# Fitting a minibinder to a bacterial thioredoxin peroxidase

The surface that this binder covers on a bacterial thioredoxin peroxidase spans helices, strands and loops, and mixes nonpolar side chains with charged ones. All structures and binding effects described here are computed, not measured.

Target sequence: MVPGNPLTFVCPSEILAHHHRVAQFSEKGVELVGISVDSKFTHNGWRNTAVNDGGIGDIDFPLVADMNHEIMEAYGIVHPDGVALRASFLIDENFDVRHQVVNDLPLGRNVDEMLRMVDALDFHTAHGEVCPAGWNKGDEGMKDTPEGVADYLSKHADEL

Starting minibinder, 89 residues: MSFFELYRNLLKALFRMEEDEDELDFEEDGRSFTLKKSVEETDDYILRTYTLEDEDGDEVSLHIKYPRDGSRPTMSVEGDGKRYKIRFL

Computed backbone of the complex, before any changes:
């Protein structure tokens, strides 16, 4: 079970994309936590605005106001203009970050990639094997030995 | 409640607390919780601590430390006799 996945948000589209996937994260034992700096908007303005008018409505995961930038600075993702970069962190039960995405402000994140990485971490935890490049749930892993790498590449090199 | 379950509930509860509140009681999934916020200021740092307690008296705390020397803030989670510093890549 992964204890948390802190996320930063600067626009409604990413908040809604995560909201639509809360059940998938929950099924995998992952808790979403959204963290927002809001120098120009409040969460209330977004929540009080219908989605068809550019708001977010009610959302099913926590969205924490980081008004003094304390959390964002601890994570090292504050843009020089005082807003957060588009960042997501996958944190395991030892509080180690195992995967992160940091996108510049014009580039929204692909939430399905984080779901893929949760599956990859779960597979590694369960089997002790590496998830090779492009691994998806259901694929075989690779043993982290010279023999294991050779075996995997003999089967899969042309499809990488 | 286990340490990780308490931490999960602490994270869920953080958005419920107003900036000027230092205690919040709530219920989640039929269980009662109290979230408390405290601030310690010294010459060297500011420490903000969020502590969640369940109805059995089990606790978890999130500590955010802001050094006054301009160093990057740090975060740690404490409970059940254990303390974890959040370690980044």
């Amino acid at each position: 079970m992964v204890p948390g996945n802190p996320l930063t948000f600067v626009c409604p589209s990413e908040i809604l994309a995560h909201h639509h996937r809360v059940a998938q994260f929950s099924e995998k034992g992952v808790e979403l936590v959204g963290i927002s700096v809001d120098s120009k908007f409040t969460h209330n303005g977004w929540r009080n605005t219908a989605v068809n008018d550019g708001g977010i409505g009610d959302i099913d995961f926590p969205l924490v106001a980081d008004m003094n930038h304390e959390i964002m600075e601890a994570y090292g993702i504050v843009h020089p203009d005082g807003v957060a970069l588009r960042a997501s962190f996958l944190i395991d039960e030892n509080f180690d970050v195992r995967h992160q995405v940091v996108n510049d402000l014009p580039l929204g994140r692909n939430v399905d990639e984080m779901l893929r990485m949760v599956d990859a971490l779960d597979f590694h935890t369960a089997h002790g094997e590496v998830c090779p490049a492009g691994w998806n749930k259901g694929d075989e892993g690779m043993k982290d030995t010279p023999e294991g790498v050779a075996d995997y590449l003999s089967k899969h090199a042309d499809e990488l | 409640m286990s340490f990780f379950e308490l931490y999960r509930n602490l994270l869920k509860a953080l958005f419920r607390m107003e900036e000027d509140e230092d205690e919040l009681d709530f219920e989640e999934d039929g269980r009662s919780f109290t979230l408390k916020k405290s601030v310690e200021e010294t010459d060297d740092y500011i420490l903000r601590t969020y502590t969640l307690e369940d109805e059995d008296g089990d606790e978890v705390s999130l500590h955010i430390k802001y050094p006054r020397d301009g160093s990057r803030p740090t975060m740690s989670v404490e409970g059940d006799g254990k303390r974890y510093k959040i370690r980044f890549l």

The starting design has no reliable placement on the target. It serves as the running best until a variant outranks it, and every swap is made in the binder that currently holds that place.

## 1. Position 89

What does glutamine in place of Leu89 do? This loop residue ends the binder, and its contacts are unknown.

Result: Predicted binding is reduced, so leucine stays. The variant also lacks a dependable pose, leaving no contacts to explain the drop.

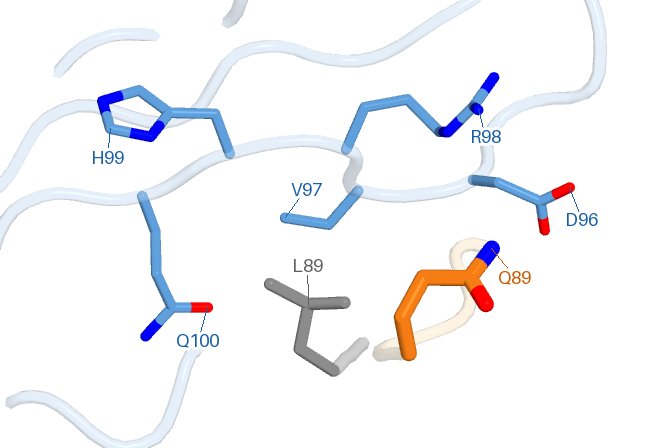
Glutamine (orange) in place of Leu89 (gray), with target residues Asp96 to Gln100 in blue. Each close-up shows one of several predicted models, with close polar atoms joined by dashes; the description keeps to bonds found in a majority of the models.

## 2. Position 89

How does positively charged arginine in place of Leu89 fare?

Result: The variant ranks worse and is dropped. Its placement is uncertain, though both polar replacements losing suggests that leucine's nonpolar character may matter.

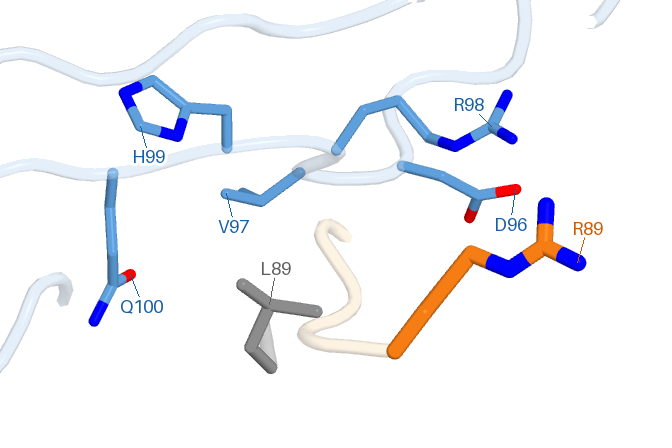
Arginine in place of Leu89, with target residues Asp96 to Gln100.

## 3. Position 88

What follows from valine in place of Phe88, the neighboring loop residue, whose partners are also unknown?

Result: The swap is predicted to impair binding, and phenylalanine remains. The large ring may be useful, but no trustworthy pose shows how.

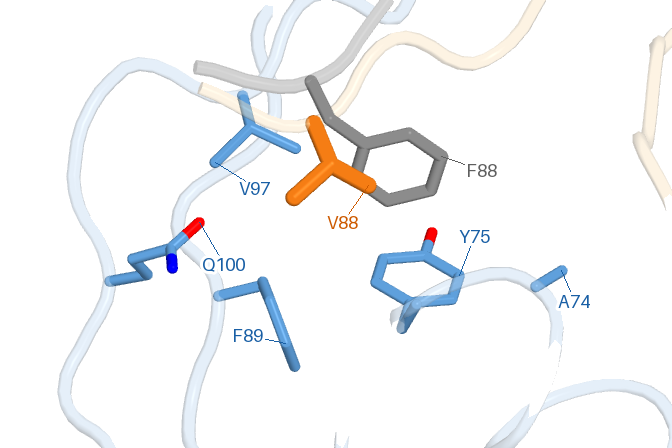
Valine in place of Phe88, with target Ala74, Tyr75, Phe89 and Val97.

## 4. Positions 4 and 87

What happens with tyrosine in place of Phe4, in the first helix, and histidine in place of Arg87, in a loop? Neither original has established contacts.

Result: This variant is predicted to bind more weakly and is set aside. Its pose is unresolved, and either swap could be responsible.

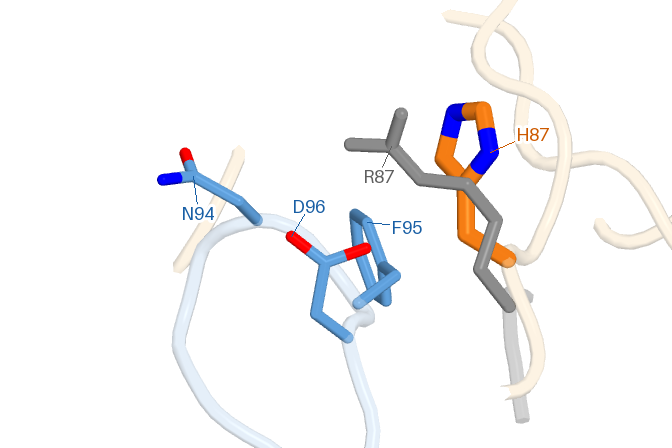
Histidine in place of Arg87, with target Asn94, Phe95 and Asp96.

## 5. Positions 12 and 15

Do phenylalanine in place of Lys12 and tyrosine in place of Phe15 change the ranking? Both positions lie in the first helix, with no known partners.

Result: Predicted binding is essentially unchanged, and the starting design stands. There is still no reliable interface to interpret.

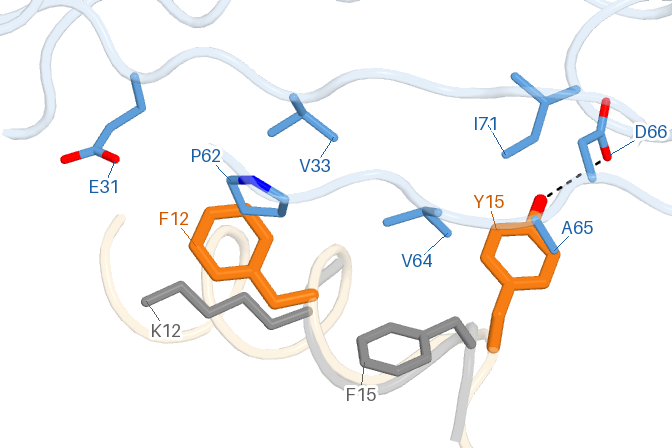
Phenylalanine in place of Lys12 and tyrosine in place of Phe15, with the old binder overlaid on the new pose and target Glu31, Val33, Pro62 and Val64 drawn.

## 6. Positions 72 and 89

What about tyrosine in place of Arg72 and isoleucine in place of Leu89, two loop residues with undefined contacts?

Result: The pair ranks worse and is discarded. Without a credible pose, the cause stays open.

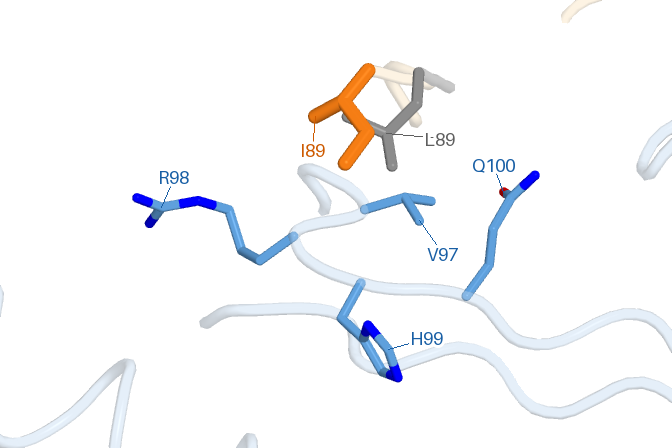
Isoleucine in place of Leu89, with target residues Val97 to Gln100.

## 7. Positions 15 and 85

What comes of serine in place of Phe15, in the first helix, and threonine in place of Lys85, in the sixth strand? Neither original has known partners.

Result: Predicted binding is greatly improved, and this variant becomes the running best. It has a defined pose, with Ser15 resting against target Ala65 and Thr85 grazing target Asn94 and Phe95. A small residue at 15 may let the helix settle against the target, although the two swaps cannot be separated.

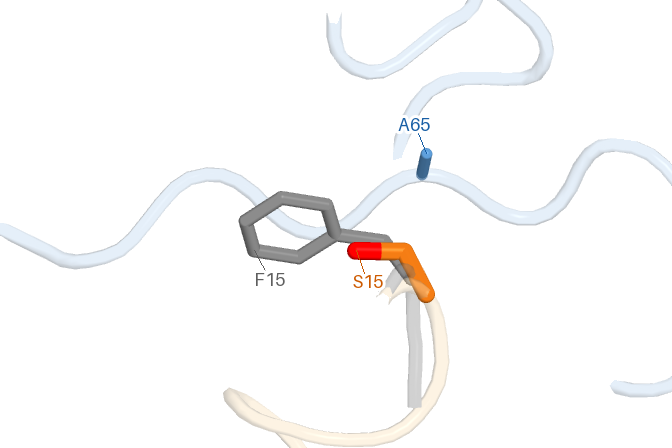
Serine in place of Phe15 near target Ala65, with the old binder overlaid on the new pose.

## 8. Positions 8 and 87

How does the binder respond to lysine in place of Arg8 and valine in place of Arg87? Arg8, in the first helix, forms a salt bridge with target Glu31. Arg87 lies against target Asp96, pairs with its charge, and makes backbone-to-backbone hydrogen bonds with target Phe95 and Val97.

Result: The variant ranks far worse, so both arginines stay. The binder can no longer be placed reliably. Valine cannot form a salt bridge, and lysine is shorter than arginine with fewer hydrogen-bond donors, so either swap may loosen an anchor.

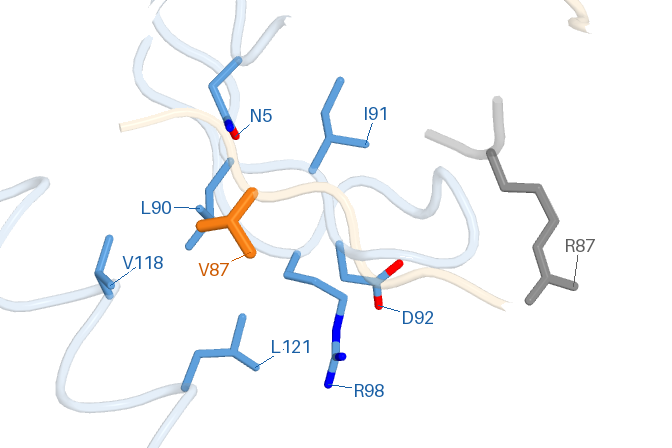
Valine in place of Arg87, with the variant overlaid on the earlier pose and target Leu90, Ile91, Asp92 and Arg98 drawn.

## 9. Position 66

What is the effect of arginine in place of Tyr66? From the fourth strand, the tyrosine only brushes target Glu70 and Glu73.

Result: The variant is predicted to bind more tightly, and the swap is carried forward. Arg66 forms a salt bridge with target Glu73, lies along target Glu70 and hydrogen-bonds to the backbone of target Asn68. A long, positive side chain probably suits this acidic patch.

Elsewhere, binder Leu14 meets target Val64, binder Ile64 meets target Glu70, and Ser15 trades target Ala65 for Pro62. Binder Tyr50 loses its hydrogen bond to target Glu70.

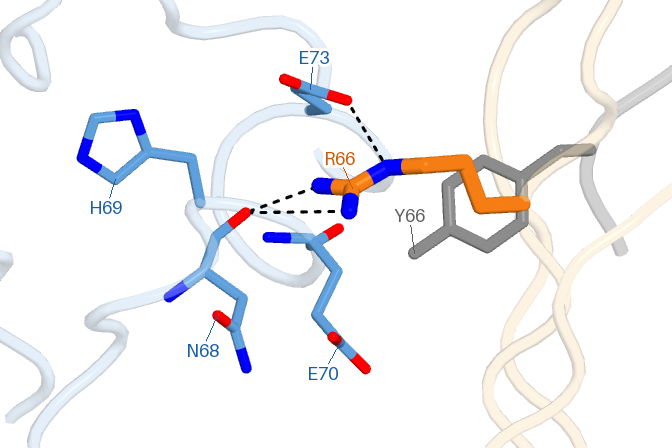
Arginine in place of Tyr66, with target Asn68, His69, Glu70 and Glu73.

## 10. Positions 73 and 86

Where do valine in place of Pro73 and leucine in place of Ile86 leave the design? Both sit in loops, Pro73 against target Glu73 and Ala74, and Ile86 against target Phe95.

Result: It ranks about the same, and neither swap is kept. Val73 retains proline's partners and adds target Glu70, against which Arg66 stops packing. Leu86 leaves target Phe95 for Tyr75 and Ile91. The gains and losses may cancel.

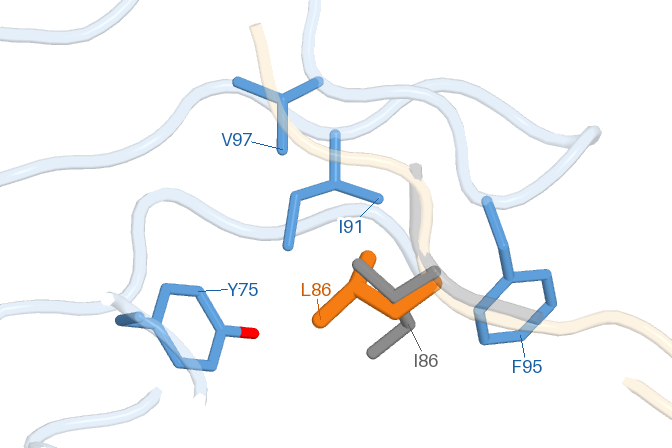
Leucine in place of Ile86, with target Tyr75, Ile91, Phe95 and Val97.

## 11. Positions 18 and 64

What happens with arginine in place of Glu18 and valine in place of Ile64? Glu18, in a loop, sits against target Lys40 in a salt bridge. Ile64, in the fourth strand, contacts target Glu70 and Ile71.

Result: Predicted binding is about unchanged, so the running best holds. Arg18 hardly reaches target Lys40, and Val64 keeps only target Glu70. Tolerance of the charge reversal suggests that this salt bridge contributes little.

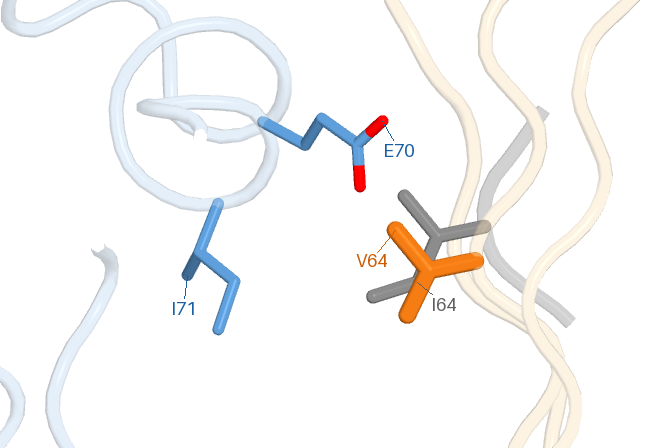
Valine in place of Ile64, with target Glu70 and Ile71.

## 12. Positions 48 and 72

How do asparagine in place of Arg48 and lysine in place of Arg72 fare? Arg48, in the third strand, lies against target Glu70 in a salt bridge. Arg72 touches target Ala74 and hydrogen-bonds to the target backbone at Ala74 and Tyr75.

Result: Together they are predicted to impair binding and are dropped. Asn48 offers target Glu70 only a hydrogen bond, and Lys72 just skims target Ala74. Ser15 loses target Pro62, and Arg66 its bond to target Asn68. New contacts from Tyr50 to target Glu70 and Leu89 to target His99 apparently do not compensate. Either arginine could account for the decline.

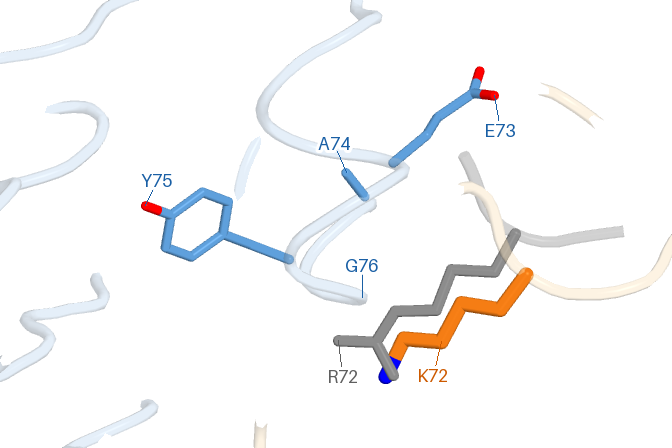
Lysine in place of Arg72, with target residues Glu73 to Gly76.

## 13. Positions 15 and 73

What does tyrosine in place of both Ser15 and Pro73 do? Ser15 contacts target Pro62, Leu63 and Val64, while Pro73 contacts target Glu73 and Ala74.

Result: Predicted binding is sharply reduced, and the variant is discarded. Tyr15 meets target Lys40 instead of serine's partners. Tyr73 adds target Glu70, while Arg66 loses target Asn68, Glu70 and Glu73. Crowding at 15 would fit the uncertain poses seen earlier with aromatic residues there, but Tyr73 may also displace Arg66.

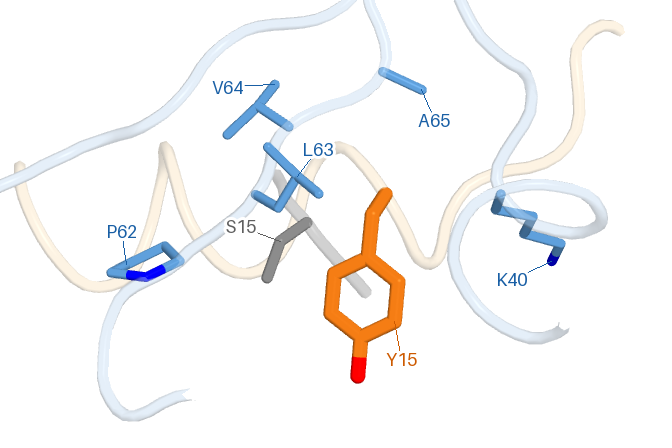
Tyrosine in place of Ser15, with target Lys40 and Pro62 to Ala65.

## 14. Positions 87 and 88

What follows from leucine in place of Arg87 and valine in place of Phe88? Arg87 pairs with target Asp96 and the backbone on either side. Phe88 lies against target Ala74, Tyr75, Phe89 and Val97.

Result: The variant is predicted to bind more weakly and is not kept. Leu87 merely grazes target Val97, and Val88 retains only target Tyr75 and Phe89. Arg72 loses its bonds to the target backbone, and Arg66 its packing against target Glu70. These losses seem to outweigh new contacts from binder Pro73, Ile86 and Leu89. Valine at 88 also ranks worse alone in variant 3, so it probably contributes.

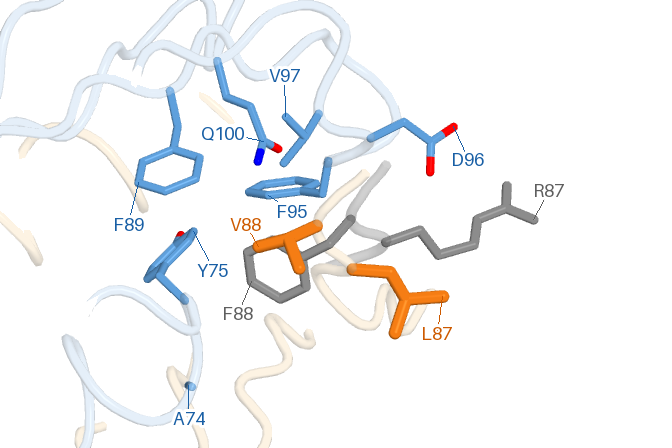
Leucine in place of Arg87 and valine in place of Phe88, with target Tyr75, Phe89, Asp96 and Val97.

## 15. Positions 16 and 19

What is the effect of leucine in place of Arg16 and aspartate in place of Glu19? Arg16, in the first helix, hydrogen-bonds through its backbone to target Lys40. Glu19, in a loop, rests on target Met67.

Result: The variant ranks better and becomes the running best. Leu16 preserves the backbone bond, while Asp19 scarcely reaches target Met67. These contacts do not explain the gain, though removing a positive charge near target Lys40 might help.

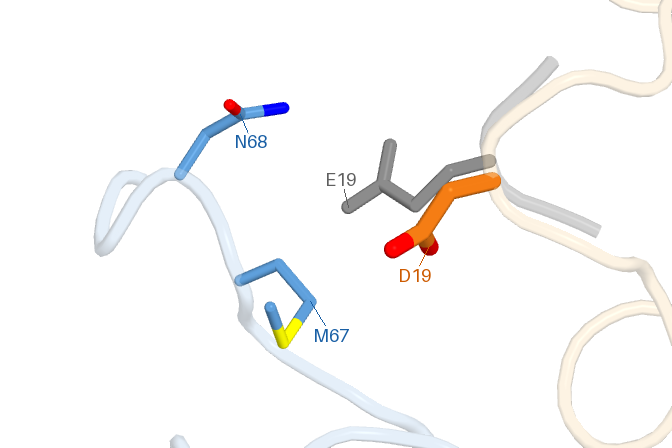
Aspartate in place of Glu19, with target Met67 and Asn68.

## 16. Position 64

How does tryptophan in place of Ile64 fare? The isoleucine sits against target Glu70 and Ile71.

Result: Predicted binding is reduced, so isoleucine stays. Trp64 touches only target Ile71, which binder Met75 no longer contacts. Since smaller valine is tolerated in variant 11, the bulky ring probably crowds its surroundings.

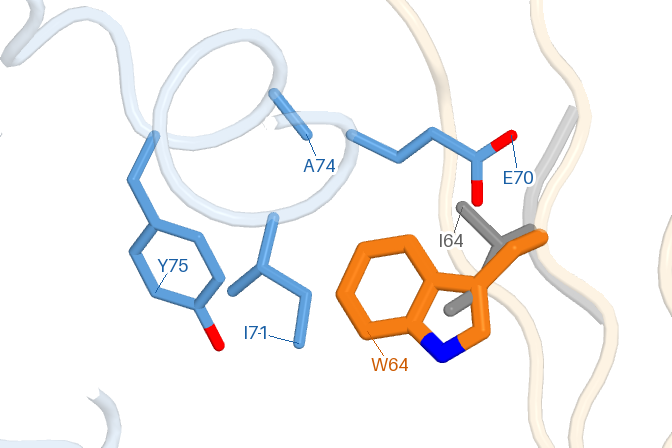
Tryptophan in place of Ile64, with target Glu70, Ile71, Ala74 and Tyr75.

## The best design

Variant 15 is the overall best, ranking far better than the start, with a confidently predicted interface. It carries Ser15, Leu16, Asp19, Arg66 and Thr85.

Final sequence: MSFFELYRNLLKALSLMEDDEDELDFEEDGRSFTLKKSVEETDDYILRTYTLEDEDGDEVSLHIKRPRDGSRPTMSVEGDGKRYTIRFL

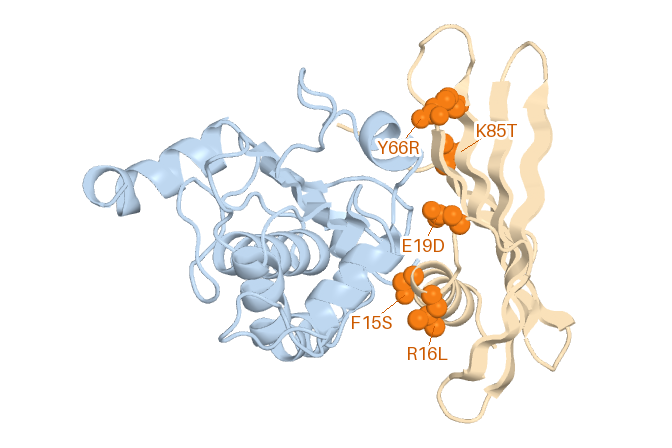
The final complex, with the target pale blue, the binder pale orange and side chains that differ from the start as orange spheres.

## What this target wants from a binder

The predictions favor arginines facing the target's acids: binder Arg48 at target Glu70, Arg66 at target Glu70 and Glu73, Arg8 at target Glu31, and Arg87 at target Asp96. Only Arg66 is supported by a single swap. Binder Arg72 and Arg87 also hydrogen-bond to the target backbone.

Nonpolar packing completes the modelled interface. Binder Phe88 covers target Ala74, Tyr75 and Val97, and medium-sized Ile64 and Met75 meet target Ile71. Binder Phe3, Phe4, Tyr7, Val77, Tyr84 and Ile86 surround target Phe95, though none is tested alone. A small serine at 15 fits against target Pro62 to Val64.

The predictions discourage shrinking Phe88, placing a bulky ring at 64 and, in the starting design, making Leu89 polar. With less certainty, because the swaps come in pairs, they also argue against tyrosines at 15 and 73 and against replacing the arginines at 8, 48, 72 and 87.